Student: How can a small binder hold a helical surface where greasy leucine, valine and methionine side chains lie among charged and polar ones?

Tutor: It has to cover the hydrocarbon while leaving the polar groups either partners or water. Our target is a transglycosylase from Clostridium botulinum, possibly just one domain. Every structure and outcome here comes from computer prediction, with nothing measured at the bench.

Student: The target sequence is MENYNIVICDRCKKEINIGEDSLKEKKINNDVVKYFECDRCGKKYIYIVEDEFTMLKQNKICKLQKKVERELQGLNEKKVIKYNKDIRKIMKDVTEYQRRIKRKYENF

The starting minibinder is QSFIEILKELYDEAKEESGGKGASFFVATDKKDFDFYVKAYPIIFADKIKKVFFYRLKRKNKELYVAIFIHQ

The predicted pose of the binder on its target:
């Protein structure tokens, strides 16, 4: 899939095309900082920091996705919706946590 | 054909198209919850997703918003 997301670099105003090959990562201690760069000015934009908390939540989401698949195959609409709600709650927790943890790496 | 049967068919077709890599299925009855999912999920799992399919199913007073993410 070629899915070009276009963002404007807030430092140099260049349009950044975000594709599969523009995503980068850097390991710092036990954390993985995932980011992209403006190819004009070099400013880095973190989209997620995968630390222990985040990776545990990612794993929990994956386990719930398997439950969604199982209940969908069993035609159990109520449980499909329920497990999707459980996933949404975890995703909200991760999203709010990520706002805080990105500050730890703002000059990485 | 019931909504859940339609959803299963959509998921089965997407999973087959994934070539064994798998797919993730999301459904919501509320547009706001759906929009949050569609925005947040690809950020949290950005390097795992190849493409996404969107569907809207409507009958009388029932509406379902569906996203199916193909894995890589």
């Amino acid at each position: 899939m070629e899915n070009y997301n276009i963002v404007i670099c807030d430092r140099c105003k260049k349009e950044i095309n975000i594709g599969e090959d523009s995503l980068k990562e850097k390991k710092i201690n036990n954390d993985v900082v995932k980011y992209f760069e403006c190819d004009r000015c070099g400013k880095k934009y973190i989209y997620i920091v995968e630390d222990e908390f985040t990776m545990l939540k990612q794993n929990k989401i994956c386990k719930l996705q398997k439950k969604v698949e199982r209940e969908l195959q069993g035609l159990n609409e109520k449980k499909v919706i329920k497990y999707n709600k459980d996933i949404r709650k975890i995703m909200k927790d991760v999203t709010e946590y990520q706002r805080r943890i990105k500050r730890k790496y703002e000059n990485f | 054909q019931s909504f859940i049967e339609i959803l299963k068919e959509l998921y089965d077709e997407a999973k087959e198209e994934s070539g064994g890599k798998g797919a993730s299925f999301f459904v919501a009855t509320d547009k706001k919850d759906f929009d949050f999912y569609v925005k947040a999920y690809p950020i949290i799992f950005a390097d795992k997703i190849k493409k996404v399919f969107f569907y809207r199913l409507k009958r009388k007073n029932k509406e379902l918003y569906v996203a199916i993410f193909i894995h890589q």

Binder Asp33, in the second helix, forms a salt bridge with target Arg88. What does Asp33Glu do?

Tutor: Predicted affinity is essentially unchanged. Glutamate keeps the bridge, so either length of acid seems to serve. The starting sequence remains our working design.

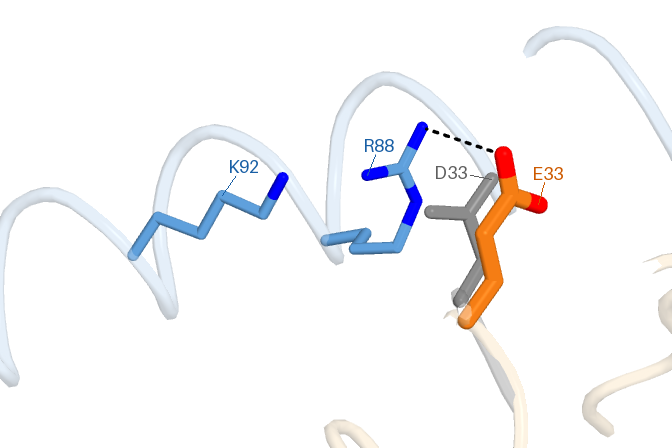
Asp33Glu near target Arg88 and Lys92, with the old side chain gray, the new one orange and target residues blue. Only one of the repeated predictions is pictured each time, with dashes for its possible hydrogen bonds; the discussion ignores those that don't recur across predictions.

Student: In the same helix, Phe36 rests against target Met91 and Lys92. What about Phe36Leu?

Tutor: This mutant ranks worse. Leucine makes no lasting contact with the target, probably because it lacks the ring's reach.

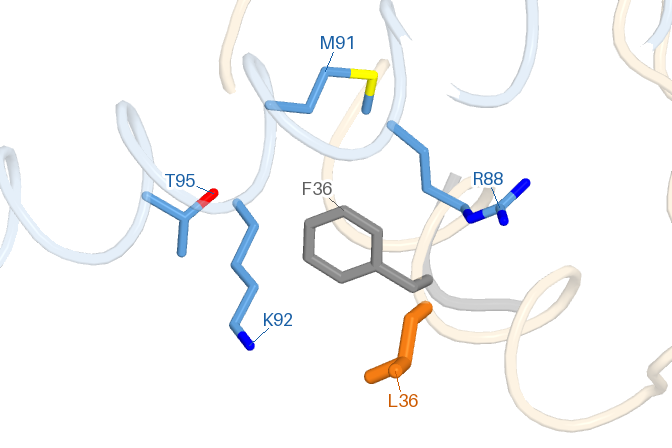
Phe36Leu with target Arg88, Met91, Lys92 and Thr95.

Student: Phe25, on the binder's first strand, touches target Val68, Leu72 and Val80, while Phe54 on the second has no regular partner. Suppose we combine Phe25Leu and Phe54Arg?

Tutor: The ranking holds level, so neither is kept. Leu25 retains Val68 and Leu72 and adds a backbone hydrogen bond to target Asn84, while Arg54 grazes target Glu2. The effects could be small or could cancel.

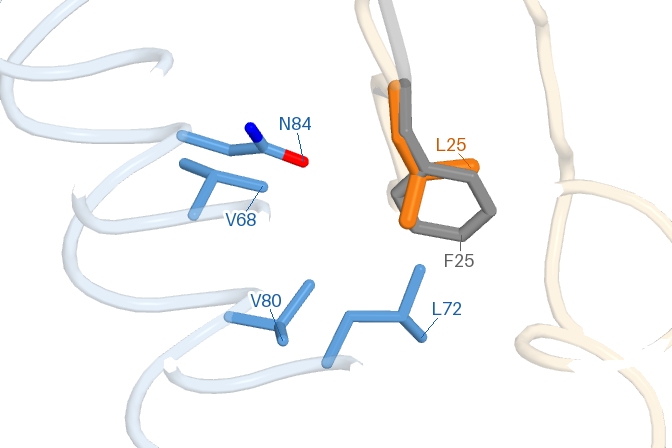
Phe25Leu with target Val68, Leu72, Val80 and Asn84.

Student: Pro42, in the binder's second helix, has no consistent target contact. How does Pro42Tyr fare?

Tutor: Predicted affinity increases, and this becomes the working design. Tyr42 lies against target Tyr4, and binder Ile4 gains target Leu72 and Val80, although Asp33 loses its bridge. The new ring contact may help, as may relieving the helix of a proline. Contacts shift elsewhere too, including those of Phe25 and Phe54.

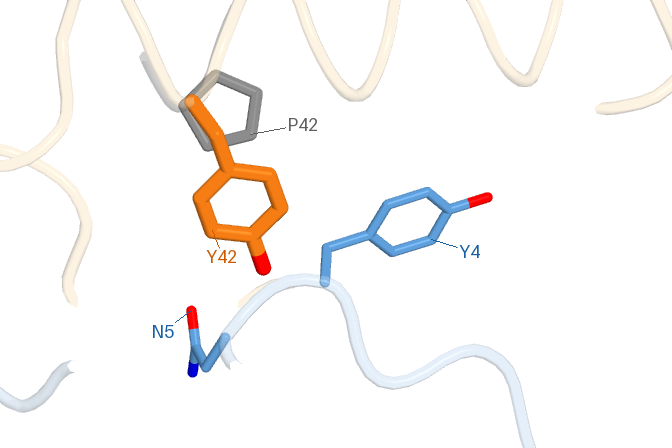
Pro42Tyr with target Tyr4 and Asn5.

Student: Ile4, in the first helix, now touches target Leu72, Leu75, Glu77 and Val80, and Tyr42 has target Tyr4. What happens with Ile4Asn plus Tyr42Glu?

Tutor: There is no clear change in rank, and we keep neither. Glu42 leaves Tyr4, but Asn4 hydrogen-bonds to the backbone of Leu75 and Glu77, and Asp33 regains its bridge. These may compensate, or losing proline may matter more than gaining a ring.

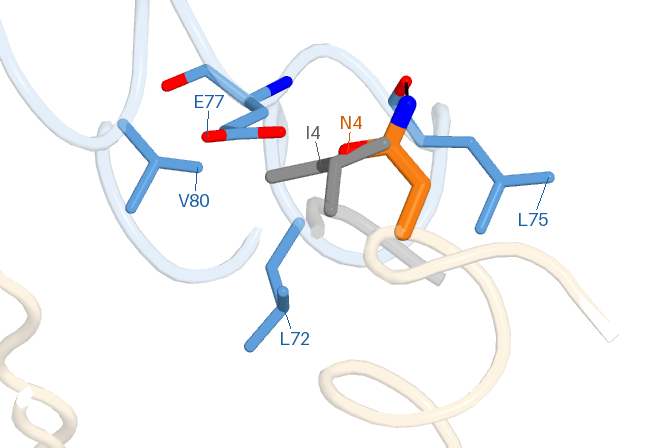
Ile4Asn with target Leu72, Leu75, Glu77 and Val80.

Student: In the working design, Phe54 also leans on target Tyr4. What does Phe54Arg do alone?

Tutor: Predicted affinity decreases. Arginine forms a salt bridge with target Glu2 but gives up Tyr4, and an exposed charge pair may be poor payment for aromatic contact. In the earlier paired mutant, Phe54 had no such contact to lose.

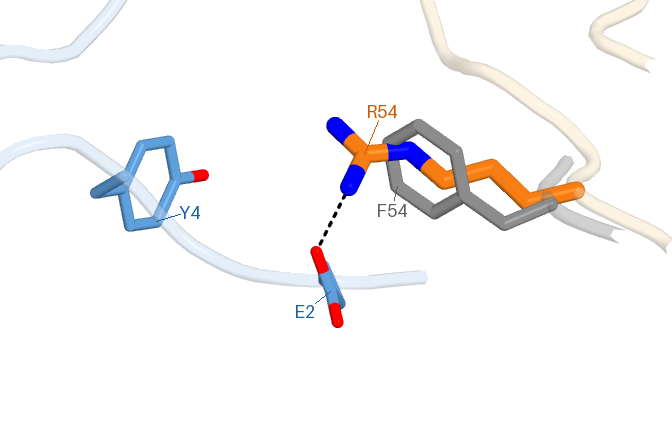
Phe54Arg with target Glu2 and Tyr4.

Student: Phe25 now meets target Gln65, Ile87 and Met91, and Phe36 meets Lys92. What about Phe25Tyr with Phe36Met?

Tutor: The pair ranks worse. Tyr25 moves to target Val68, Val80 and Asn84, hydrogen-bonding to the asparagine, while Met36 falls out of contact. That echoes leucine at 36, though either replacement could be responsible.

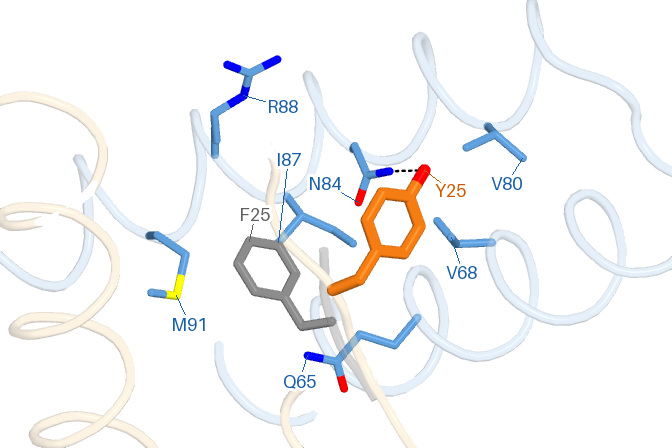
Phe25Tyr with target Val68, Val80, Asn84 and their neighbors.

Student: Next along the strand, Phe26 contacts target Val68, and its backbone hydrogen-bonds to Asn84. And Phe26Ser?

Tutor: Predicted affinity decreases. Serine only brushes target Asn84 and Arg88. A small polar side chain probably covers too little surface and holds the strand less firmly.

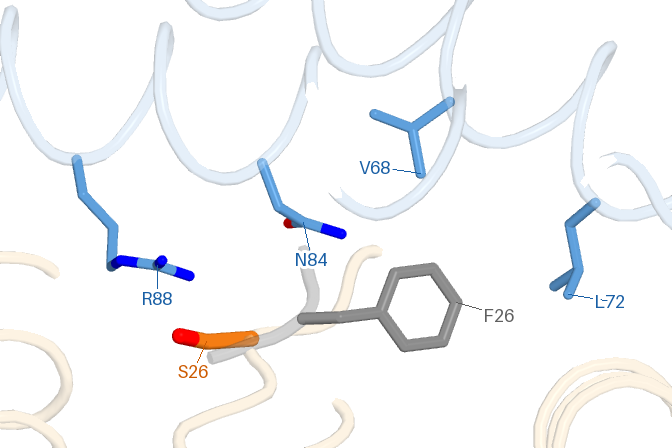
Phe26Ser with target Val68, Leu72, Asn84 and Arg88.

Student: Tyr11, in the first helix, lies against target Glu69 and Leu72 and hydrogen-bonds to the glutamate. How does Tyr11Gln compare?

Tutor: It ranks worse than the working design. Glutamine still touches both, but the hydrogen bond is gone. Tyrosine's rigid ring likely places its hydroxyl in a way a flexible amide cannot match.

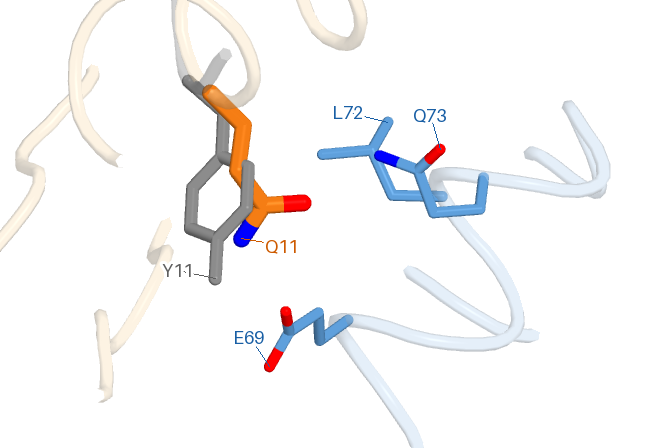
Tyr11Gln with target Glu69, Leu72 and Gln73.

Student: Binder Ala23, on the first strand, just reaches target Gln65, and the binder's terminal Gln72 skims Glu20. What do Ala23Leu and Gln72Val do together?

Tutor: Predicted affinity decreases. Neither new side chain settles on the target, so the added hydrocarbon seems to buy nothing. Such faint contacts don't really explain the drop.

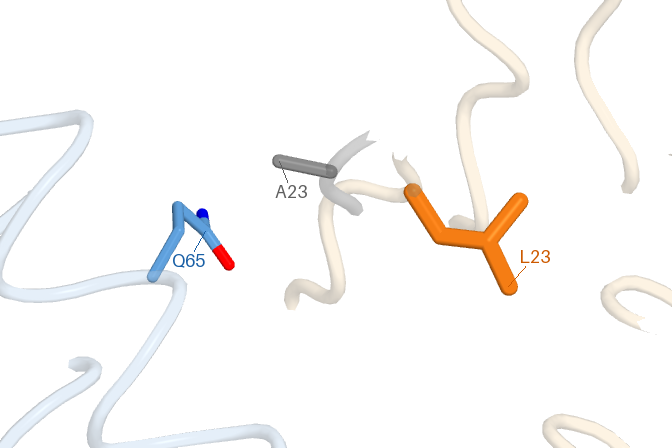
Ala23Leu with target Gln65.

Student: Phe25 has target Gln65, Ile87 and Met91, while Val27 lightly touches Asn84 and Arg88. What follows from Phe25Gly with Val27Thr?

Tutor: The mutant ranks worse. Thr27 makes a backbone hydrogen bond to Arg88, but Gly25 only grazes Asn84. Glycine may remove useful bulk and loosen the strand, though we cannot separate the replacements.

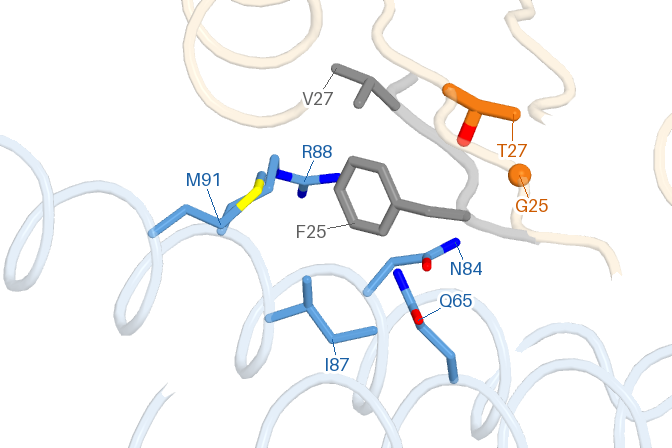
Phe25Gly and Val27Thr with target Gln65, Asn84, Ile87, Arg88 and Met91.

Student: Arg59, on the second strand, touches target Ile81 and forms a salt bridge with Glu77. Suppose Arg59Ala accompanies Tyr11Gln, at the tyrosine bonded to target Glu69?

Tutor: Predicted affinity decreases. Ala59 loses contact, and Gln11 keeps only target Leu72. Since Tyr11Gln ranks worse alone, this says little about Arg59.

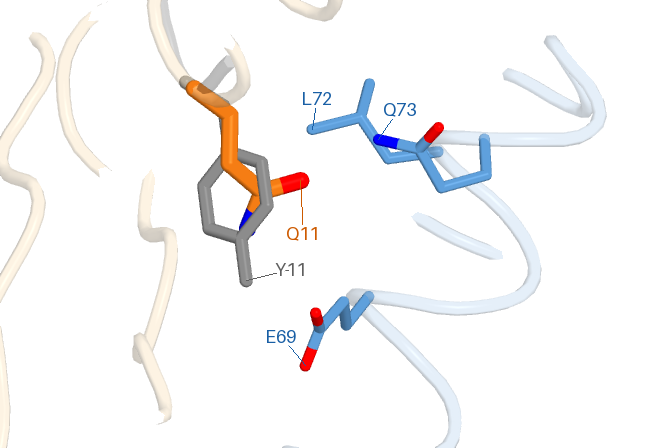
Tyr11Gln with target Glu69, Leu72 and Gln73.

Student: Then take Arg59Val, at that same bridging arginine, with Ile43Thr, where the second helix brushes target Tyr47 and Ile48.

Tutor: The ranking hardly moves, and the working design stands. Thr43 remains a light contact, and Val59 loses both Glu77 and Ile81. That bridge appears dispensable, unless threonine is compensating.

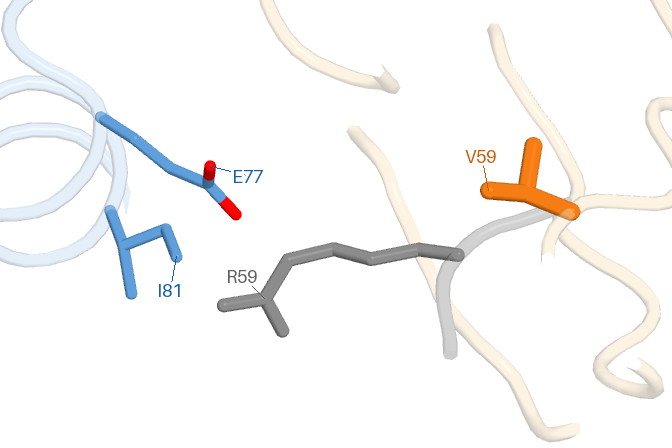
Arg59Val with target Glu77 and Ile81.

Student: Ala28, on the first strand, sits at the fringe of target Arg88. What about Ala28Ser?

Tutor: Predicted affinity stays about the same. Serine finds no target partner, suggesting little is at stake for a small residue here. It isn't carried forward.

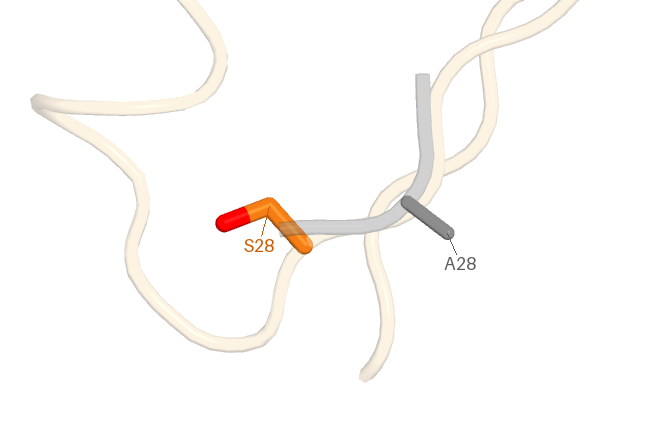
Ala28Ser, with no target residue close enough to draw.

Student: Ile44, in the second helix, nestles against target Ile48, Met91 and Val94, its backbone bonded to Gln58. How does Ile44Leu do?

Tutor: It ranks about level, so isoleucine stays. Leucine drops Ile48 but preserves Met91, Val94 and the hydrogen bond. This patch seems to accept either branching pattern.

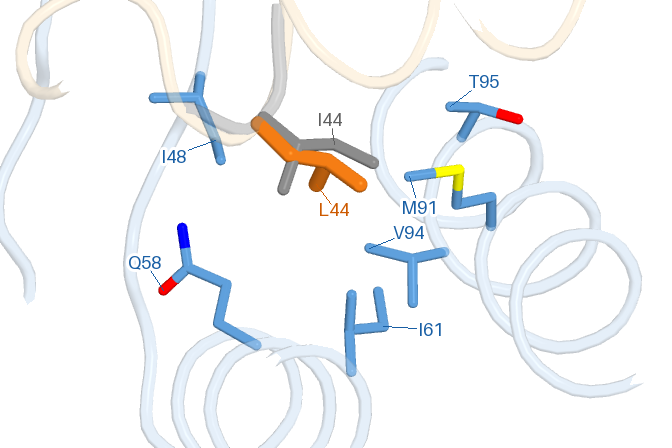
Ile44Leu with target Ile48, Gln58, Met91, Val94 and their neighbors.

Student: Phe25 still touches target Gln65, Ile87 and Met91, and Val38 in the second helix touches target Tyr4. What about Phe25Leu with Val38Ala?

Tutor: Predicted affinity increases, and both enter the working design. Leu25 lies against target Val68 and Leu72, with backbone hydrogen bonds to Gln65 and Asn84. Binder Val27 also bonds to Asn84, while Ala38 only skims Tyr4. Leucine may seat the strand better, but neither replacement is tested alone, and Phe25Leu gave no net gain alongside Phe54Arg.

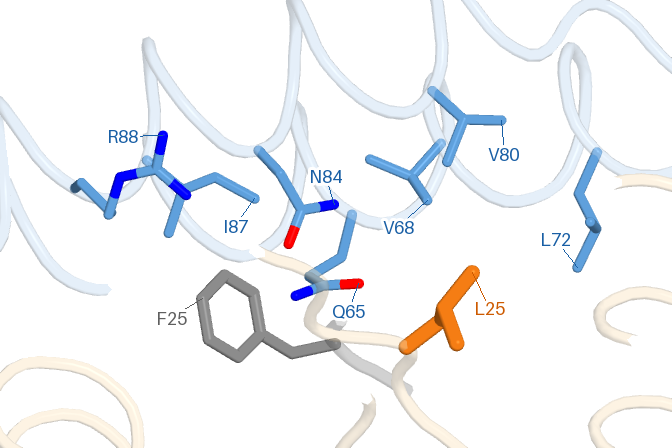
Phe25Leu with target Gln65, Val68, Leu72, Asn84 and their neighbors.

Student: Phe45, in the second helix, fits against target Gln58, Ile61 and Cys62. What does Phe45Trp do?

Tutor: This one ranks worse. Tryptophan keeps Gln58 and Ile61 but loses Cys62, and the backbone bonds from binder Ile44 to Gln58 and Leu25 to Asn84 disappear. The larger ring probably nudges the binder out of position.

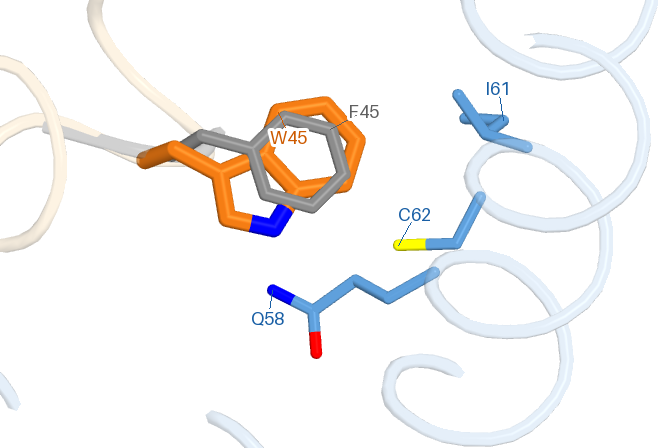
Phe45Trp with target Gln58, Ile61 and Cys62.

Student: Which design comes out best overall?

Tutor: The one carrying Phe25Leu, Val38Ala and Pro42Tyr. It ranks far better than the start, with a confidently predicted interface.

Its sequence is QSFIEILKELYDEAKEESGGKGASLFVATDKKDFDFYAKAYYIIFADKIKKVFFYRLKRKNKELYVAIFIHQ

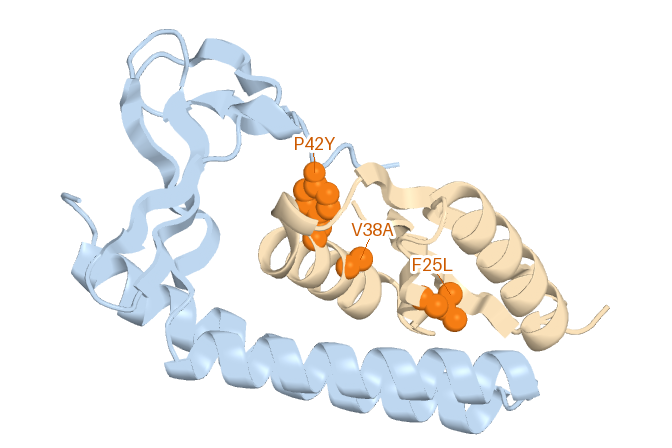
The final complex, with the target pale blue, the binder pale orange and side chains that differ from the start as orange spheres.

Student: So what does this target want from a binder?

Tutor: The predictions favor a first helix that covers target Leu72 and Leu75, with binder Tyr11 hydrogen-bonding to Glu69. Along the first strand, they favor Leu25 against target Val68 and Leu72, at least when paired with Ala38, a large hydrophobic Phe26, and backbone bonds to target Gln65, Asn84 and Arg88.

In the second helix, they favor isoleucine or leucine at 44 against target Met91 and Val94, and phenylalanine at 45 against Ile61 and Cys62. Phe36 is worth retaining, although its contacts vary. Near target Tyr4, they prefer Phe54, and tyrosine over proline at 42.

They argue against shrinking Phe26 or Phe36, swapping Tyr11 for glutamine, enlarging Phe45, or trading the aromatic contact of Phe54 for a salt bridge.